Reading mutants of a nanobody against a Flavobacteriaceae protein

The target was a nucleotide modification associated domain-containing protein from Flavobacteriaceae, possibly just one domain of it: MNKTIAQYNEVISQCKQLFVSKMTDYGSAWRILRLPSLTDQIFIKAQRIRGLQENKPRKIQEDETAEFVGIVNYSAMALIQIEKGVAQQPDLDTQQATQWYDKVVEQTRQLMEDKTTIMARLGVICESVHLLI

The starting binder was a 119-residue nanobody (VHH): QVQLVESGGGLVQAGGSLRLSCGASGTSFSRLSMGWYRQASGKQRELVASISKKGGTNYADSVKGRFTISRDNAKNTVYLQMNSLKPEDTAVYYCKALRMSRDDDSFYWGQGTQVTVSS

A model of the two together, with the target as the first chain:
């Protein structure tokens, strides 16, 4: 397994636990949010990360990690909203939301694999051309 | 400060059963969502099972039907009942706690307990 893909899967495993836990406890109210609202939530979490980095000792990194996990999950929700469209009512149970989450995460993972392969092949071609010139 | 202590790991024969426990202290346990992760040698850590503070559960496909996560709020403990164990279940098992609030989440990890399944 590519090292980058393995690292991605580990991070996503932690993000998914949070997503599923919040789905179980709070439901799919996020399904009615438009993209600017999801962007605003990402921005708020980024501001919190900056505040943690400026005002607290680095030994409290788990709070910072939780904010980054939140950003990943709001981004995954944004991808779902792009593909499914904004709903008029909360319309997903936990199992359905988890299936959509897994789908957008897999699409992202596949894209990373494809780009890595393309860049490796381009590097080989460029080296071969250099040798001929 | 939240502390998590795993126990119940060990050596077990394939097809056997084991129950892992994770005791939590330093916060109100009933407000925690709990999870079990595992890391096999040379592999990345993966989520095995989780249980929310309201009792909602989720399982990795590789353990569905064999593993059961449960919690006892009176004992501040989360359990992982592992049945029909296979050699591929061999790993260090970690307990993780999520303290969720409206906009603030905190993560806590245990130190891990080794589970070894012999063929």
């Amino acid at each position: 397994m590519n090292k980058t893909i393995a690292q991605y899967n580990e991070v996503i495993s932690q993000c998914k636990q949070l997503f599923v836990s919040k789905m179980t406890d709070y439901g799919s109210a996020w399904r009615i949010l438009r993209l600017p609202s999801l962007t605003d939530q990402i921005f708020i979490k980024a501001q919190r990360i900056r505040g943690l980095q400026e005002n607290k000792p680095r030994k409290i990194q788990e709070d910072e990690t939780a904010e980054f996990v939140g950003i990943v999950n709001y981004s995954a929700m944004a991808l779902i909203q792009i593909e499914k469209g904004v709903a008029q009512q909360p319309d997903l149970d936990t199992q359905q939301a988890t299936q959509w989450y897994d789908k957008v995460v897999e699409q992202t993972r596949q894209l990373m694999e494809d780009k890595t392969t393309i860049m490796a092949r381009l590097g080989v071609i460029c080296e071969s051309v250099h040798l001929l010139i | 400060q939240v502390q998590l202590v795993e126990s119940g790991g060990g050596l077990v024969q394939a097809g056997g059963s084991l129950r892992l426990s994770c005791g939590a202290s330093g916060t109100s346990f009933s407000r925690l969502s709990m999870g079990w992760y595992r890391q096999a040698s040379g592999k990345q850590r993966e989520l095995v099972a989780s249980i929310s503070k309201k009792g909602g559960t989720n399982y990795a496909d590789s353990v569905k039907g064999r593993f059961t996560i449960s919690r006892d709020n009176a004992k501040n403990t989360v359990y992982l009942q592992m049945n029909s164990l296979k050699p591929e279940d061999t790993a260090v098992y970690y307990c993780k706690a999520l303290r969720m609030s409206r906009d603030d989440d905190s993560f806590y990890w245990g130190q891990g307990t080794q589970v070894t399944v012999s063929s």

The site was helical. Its main stretch ran from target A6 to Y26, with K45, R48 and residues between E62 and V69 alongside. The nanobody met it with framework residues as well as its binding loops, the CDRs. Numbering is sequential along each chain and follows no antibody scheme. Every structure and binding outcome here was computed, and nothing was measured. Each mutant was made from the best design so far, called the baseline, and compared with it.

With S52N and K54F, both in CDR2, the binder was predicted to hold the target more loosely. Binder S52 had rested against target T24 and hydrogen bonded to D25, whereas asparagine only grazed T24. Binder K54 had bonded to the backbone of target D25, and phenylalanine lay against T24 instead. Binder K96 also lost its bond to target Q14. Giving up polar contacts near an acidic residue was a plausible cost, though neither substitution was tested alone. Both were dropped.

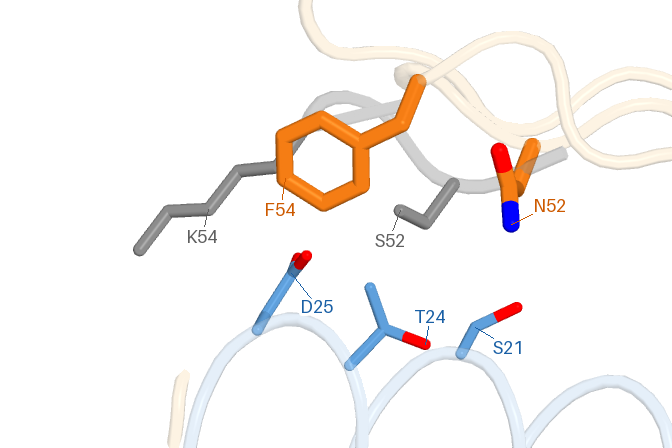
S52N and K54F near target S21, T24 and D25, with old side chains in gray, new ones in orange and target residues in blue. Only one of the repeated predictions is pictured each time, with dashes for its possible hydrogen bonds; a bond that most other predictions lack is treated as absent in the text.

Set against the baseline, L98I in CDR3 ranked higher for predicted binding. Both side chains lay against target Q17 and L18, but the mutant gained hydrogen bonds elsewhere, from binder S33 to target Q17 and from the backbone of binder K54 to target D25. Isoleucine is as hydrophobic as leucine but branches closer to the backbone, which may have seated the loops better. L98I joined the baseline.

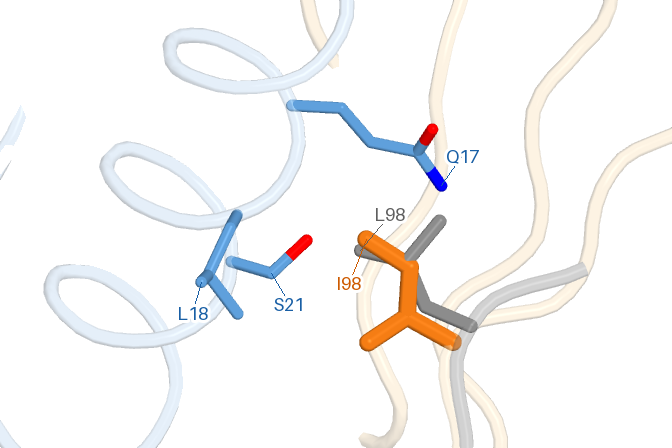
L98I beside target Q17, L18 and S21.

For F107L in CDR3, the computed verdict was weaker binding. Phenylalanine had covered target T65, A66 and V69, while leucine kept T65 and A66 but no longer reached V69. This largely nonpolar patch seemed to need the breadth of the ring, and F107 stayed.

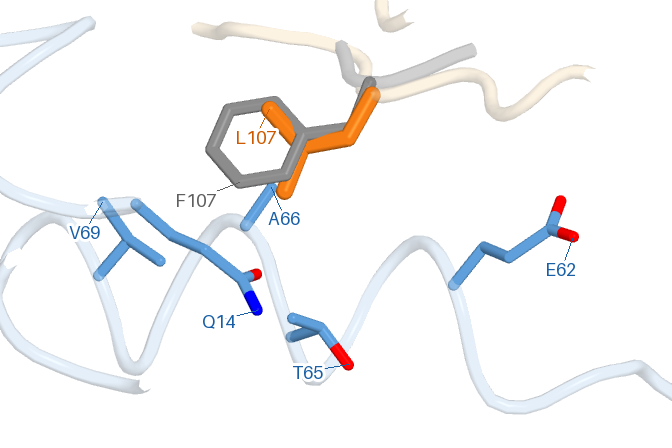
F107L with target Q14, E62, T65, A66 and V69.

Once I98Y and M100A were made in CDR3, predicted binding became far looser. Tyrosine still met target Q17 and L18 and added a hydrogen bond to the backbone of Q14, but binder S33 lost its bond to target Q17. Methionine had stretched across target L18, S21 and K22, whereas alanine only brushed L18, K22 and Y26. Lost nonpolar coverage, a bulky ring at 98, or both could have been responsible. Neither substitution was kept.

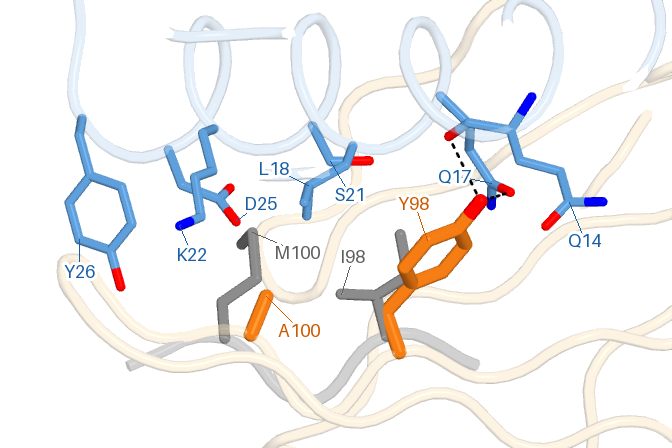
I98Y and M100A among target Q14, Q17, L18, S21, K22, D25 and Y26.

The CDR3 mutant D105K ranked about level with the baseline in predicted binding. Aspartate had touched target L18 and formed a salt bridge with K22. Lysine lay against both, placing two positive charges close together, and the backbone bond from binder K54 to target D25 disappeared. The salt bridge evidently mattered less than it appeared to, perhaps because a long, flexible lysine can offer its carbon chain while turning its charge toward water. The baseline was unchanged.

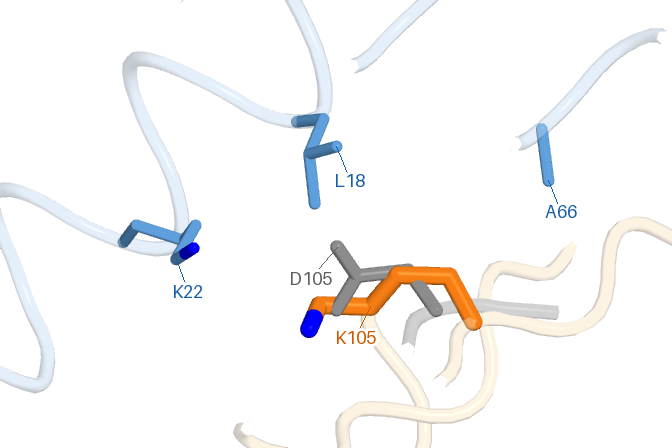
D105K with target L18, K22 and A66.

For G56P in CDR2 together with F107Y, the prediction was much weaker binding. Proline pressed against target T24, which glycine had scarcely reached, and tyrosine kept target A66 and V69 but lost T65. Binder S52 came away from target S21, and both it and the backbone of binder K54 lost hydrogen bonds to target D25. A rigid proline may have distorted CDR2, and the added hydroxyl may have fitted poorly at 107, but the two effects could not be separated. The pair was discarded.

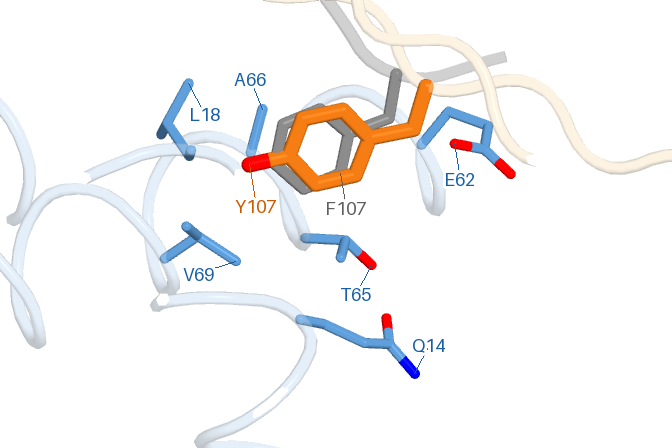
F107Y with target Q14, L18, E62, T65, A66 and V69.

Carrying K96T and F107H in CDR3, the binder was expected to bind far more loosely. No reliable bound arrangement emerged, so the new contacts could not be read. In the baseline, binder K96 had hydrogen bonded to target Q14, and F107 had covered target T65, A66 and V69. Threonine is much shorter than lysine and histidine more polar than phenylalanine, so both contacts may have suffered. Neither change went forward.

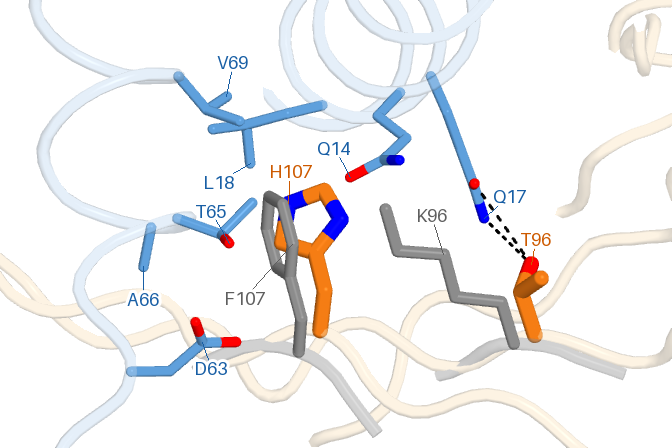
K96T and F107H with target Q14, Q17, L18, D63, T65, A66 and V69.

Compared with the baseline, S33D in CDR1 ranked lower for predicted binding. Serine had hydrogen bonded to target Q17 and S21. Aspartate kept only the bond to S21 and brought a negative charge close to target D25, while binder S52 lost its contacts with target S21, T24 and D25. There were gains, including a salt bridge from binder K53 to target D25, but they did not compensate. Repulsion probably unsettled this edge of the interface, and S33 stayed.

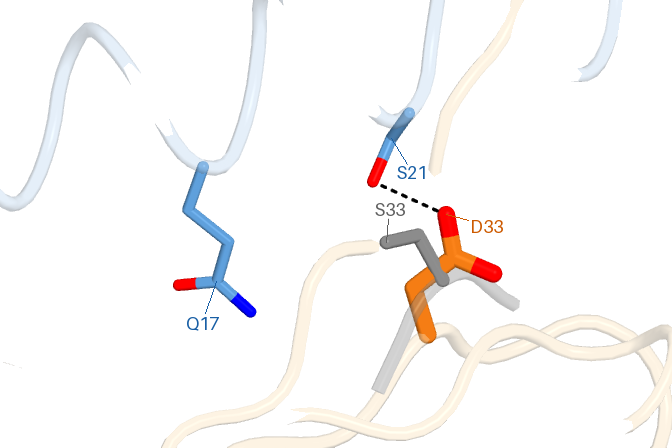
S33D beside target Q17 and S21.

For K53R in CDR2 with D104N in CDR3, the computed result was stronger binding. Binder K53 had touched target D25, bonding to it through its own backbone, and had hydrogen bonded to Y26; arginine formed a salt bridge with D25. Binder D104 had paired with target R48 but also sat near the like-charged E67, and asparagine made only faint contact with either. Binder S52 shifted its hydrogen bond from target D25 to T24, and the backbone bond from binder K54 to target D25 was lost. The gain could have come from the arginine, from relieving repulsion, or from both. The two entered the baseline together.

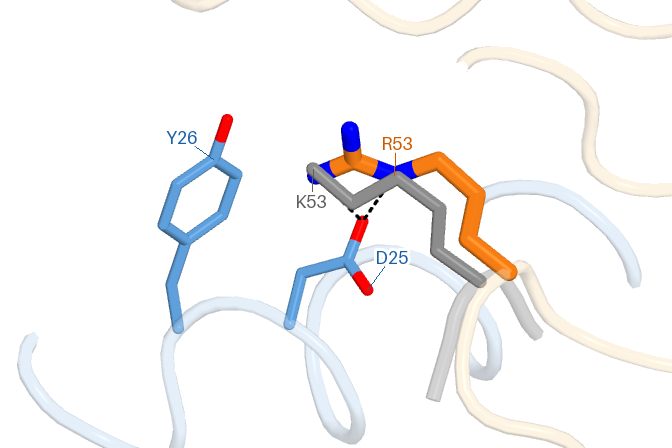
K53R beside target D25 and Y26.

With M34N in CDR1 and S52Q in CDR2, the binder was predicted to bind about as before. Methionine had hardly met target Q17, whereas the new residue bonded to it through its backbone. Glutamine at 52 left target T24 to lie against V20 and S21, hydrogen bonding to the latter. Meanwhile binder S33 lost its bond to target Q17, and binder Y37 and L47 came away from target S13. Gains and losses apparently balanced, and the baseline stood.

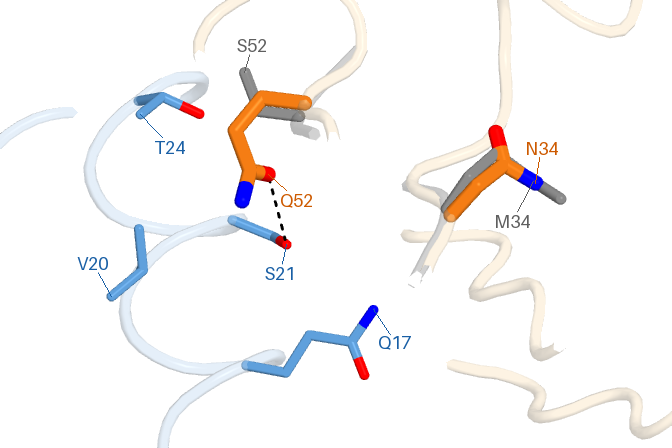
M34N and S52Q with target Q17, V20, S21 and T24.

The mutant with S50T in CDR2 and D105N also ranked roughly equal to the baseline in the prediction. Threonine sat against target Q17 as serine had. Asparagine stayed on target L18 and replaced the salt bridge to K22 with a hydrogen bond. The backbones of binder R102 and D103 gained bonds to target K22 and K45, respectively, while binder K54 lost its bond to the backbone of target D25. As with D105K, a negative charge at 105 seemed dispensable. Neither substitution was adopted.

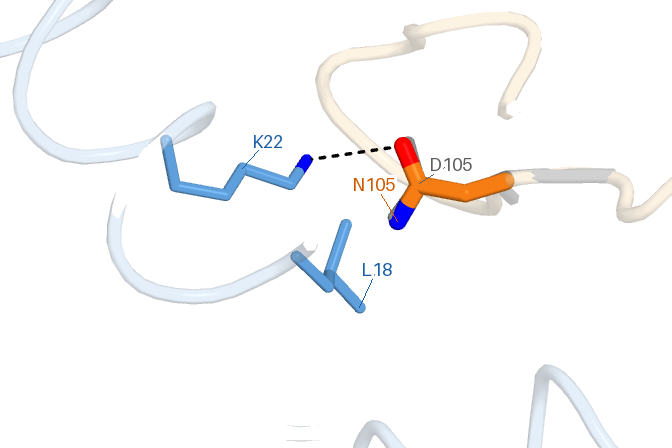
D105N beside target L18 and K22.

For S33D combined with F107L, the computed outcome was far weaker binding. The model could not place the binder with confidence, leaving no new contacts to interpret. Baseline S33 had bonded to target Q17 and S21, and F107 had spread over target E62, T65, A66 and V69. Each substitution had been unfavorable alone on an earlier baseline, so weakening separate parts of the interface at once probably compounded the damage. Both were rejected.

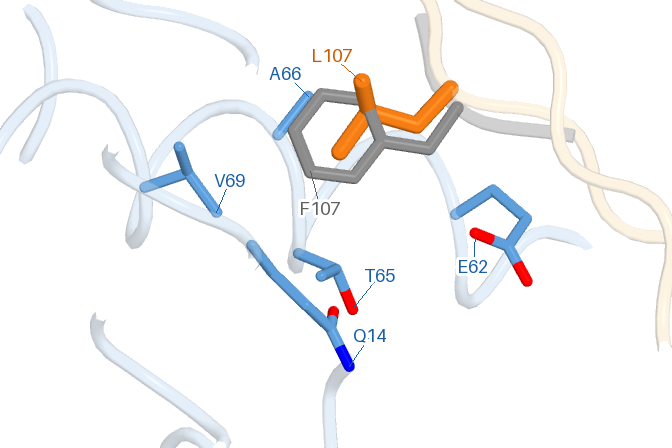
F107L with target Q14, E62, T65, A66 and V69.

Once G56S and N58L were introduced in CDR2, the binder was predicted to grip more tightly. Glycine had made no consistent contact, and serine only skimmed target T24. Asparagine had just grazed target K16, whereas leucine settled against it. Binder L47 lost contact with target S13, and binder K54 lost its bond to the backbone of target D25. The carbon chain of a lysine is a good partner for leucine, which offered one explanation, though serine might also have steadied the loop. Both joined the baseline.

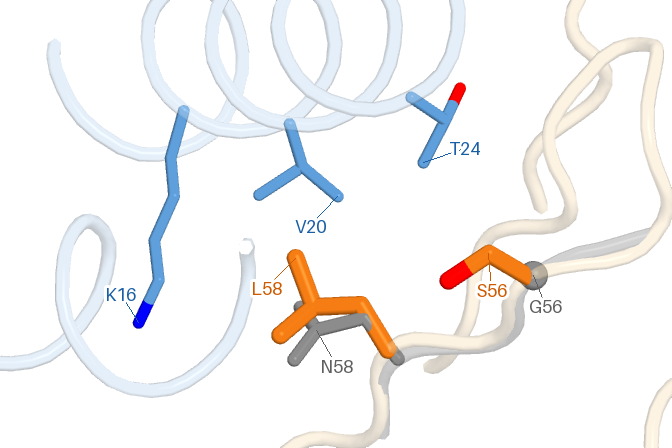
G56S and N58L with target K16, V20 and T24.

Against this baseline, the reversions R53K and I98L ranked lower for predicted binding. Lysine kept the salt bridge to target D25, and leucine still lay against target Q17 and L18. Binder Y37 and L47 gained contact with target Q17, and binder R102 with target Y26, but binder S33 lost its hydrogen bond to target Q17. That bond had first appeared with L98I, which fitted an indirect benefit from isoleucine, although a cost from R53K could not be excluded. R53 and I98 stayed.

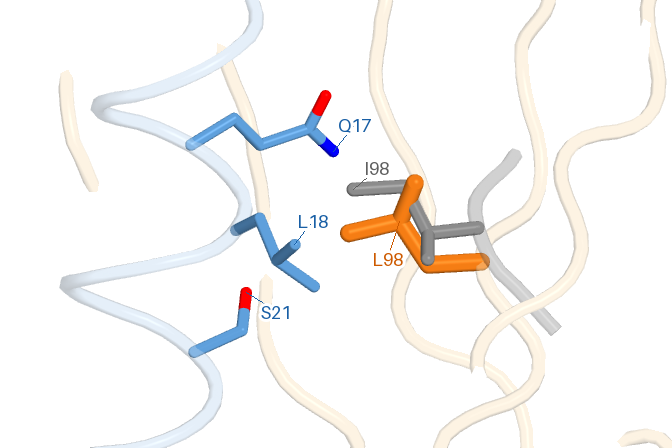
I98L beside target Q17, L18 and S21.

For M34I in CDR1, predicted binding was essentially unchanged. Methionine and isoleucine both made only marginal contact with target Q17, so this side chain probably contributed little to the interface. M34 was retained.

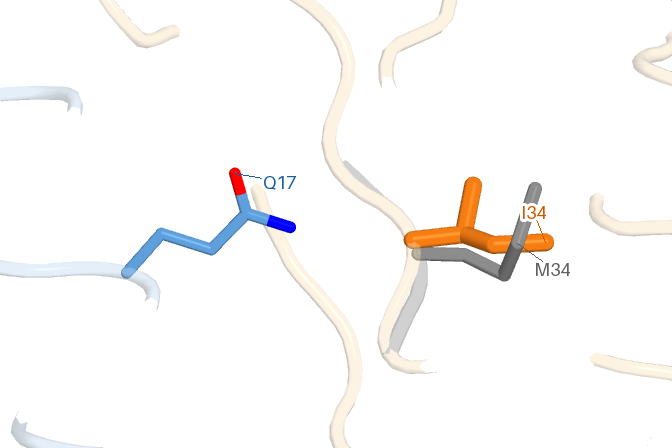
M34I near target Q17.

The best design overall carried K53R, G56S, N58L, L98I and D104N. Its modelled interface was confident, and it ranked far above the start for predicted binding.

Its sequence was: QVQLVESGGGLVQAGGSLRLSCGASGTSFSRLSMGWYRQASGKQRELVASISRKGSTLYADSVKGRFTISRDNAKNTVYLQMNSLKPEDTAVYYCKAIRMSRDNDSFYWGQGTQVTVSS

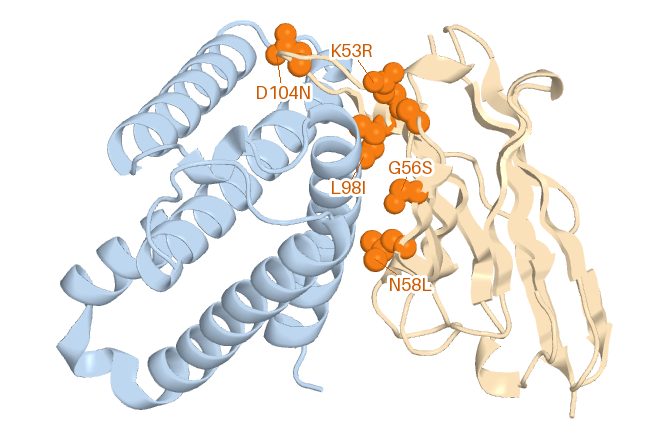
The whole final complex, with the target in pale blue, the binder in pale orange and side chains that differ from the start as orange spheres.

The predictions favored a binder that covered the target's main helix with well-fitted nonpolar side chains and hydrogen bonded to its polar ones. Isoleucine at binder 98 suited target Q17 and L18 better than leucine did, and the long M100 lay across target L18, S21 and K22. Phenylalanine at binder 107 covered target T65, A66 and V69, and every mutant that replaced it fared worse. A small, neutral serine at binder 33 bonded to target Q17 and S21, and K96 reached target Q14. Framework Y37, Q44, R45 and W109 covered the target from A6 to Q17, though they were never varied.

At the edges, the predictions favored arginine at binder 53 facing target D25, together with a neutral 104 near target R48 and E67. They also favored leucine at binder 58 against target K16, together with serine at 56. Each pair was supported only as a pair. Binder positions 34, 50 and 105 tolerated the changes tried. The clearest things to avoid were a negative charge at 33, near target D25, and the smaller leucine at 107. Tyrosine at 98, alanine at 100, proline at 56, threonine at 96, and asparagine at 52 with phenylalanine at 54 also warranted caution, though each was seen only in combination.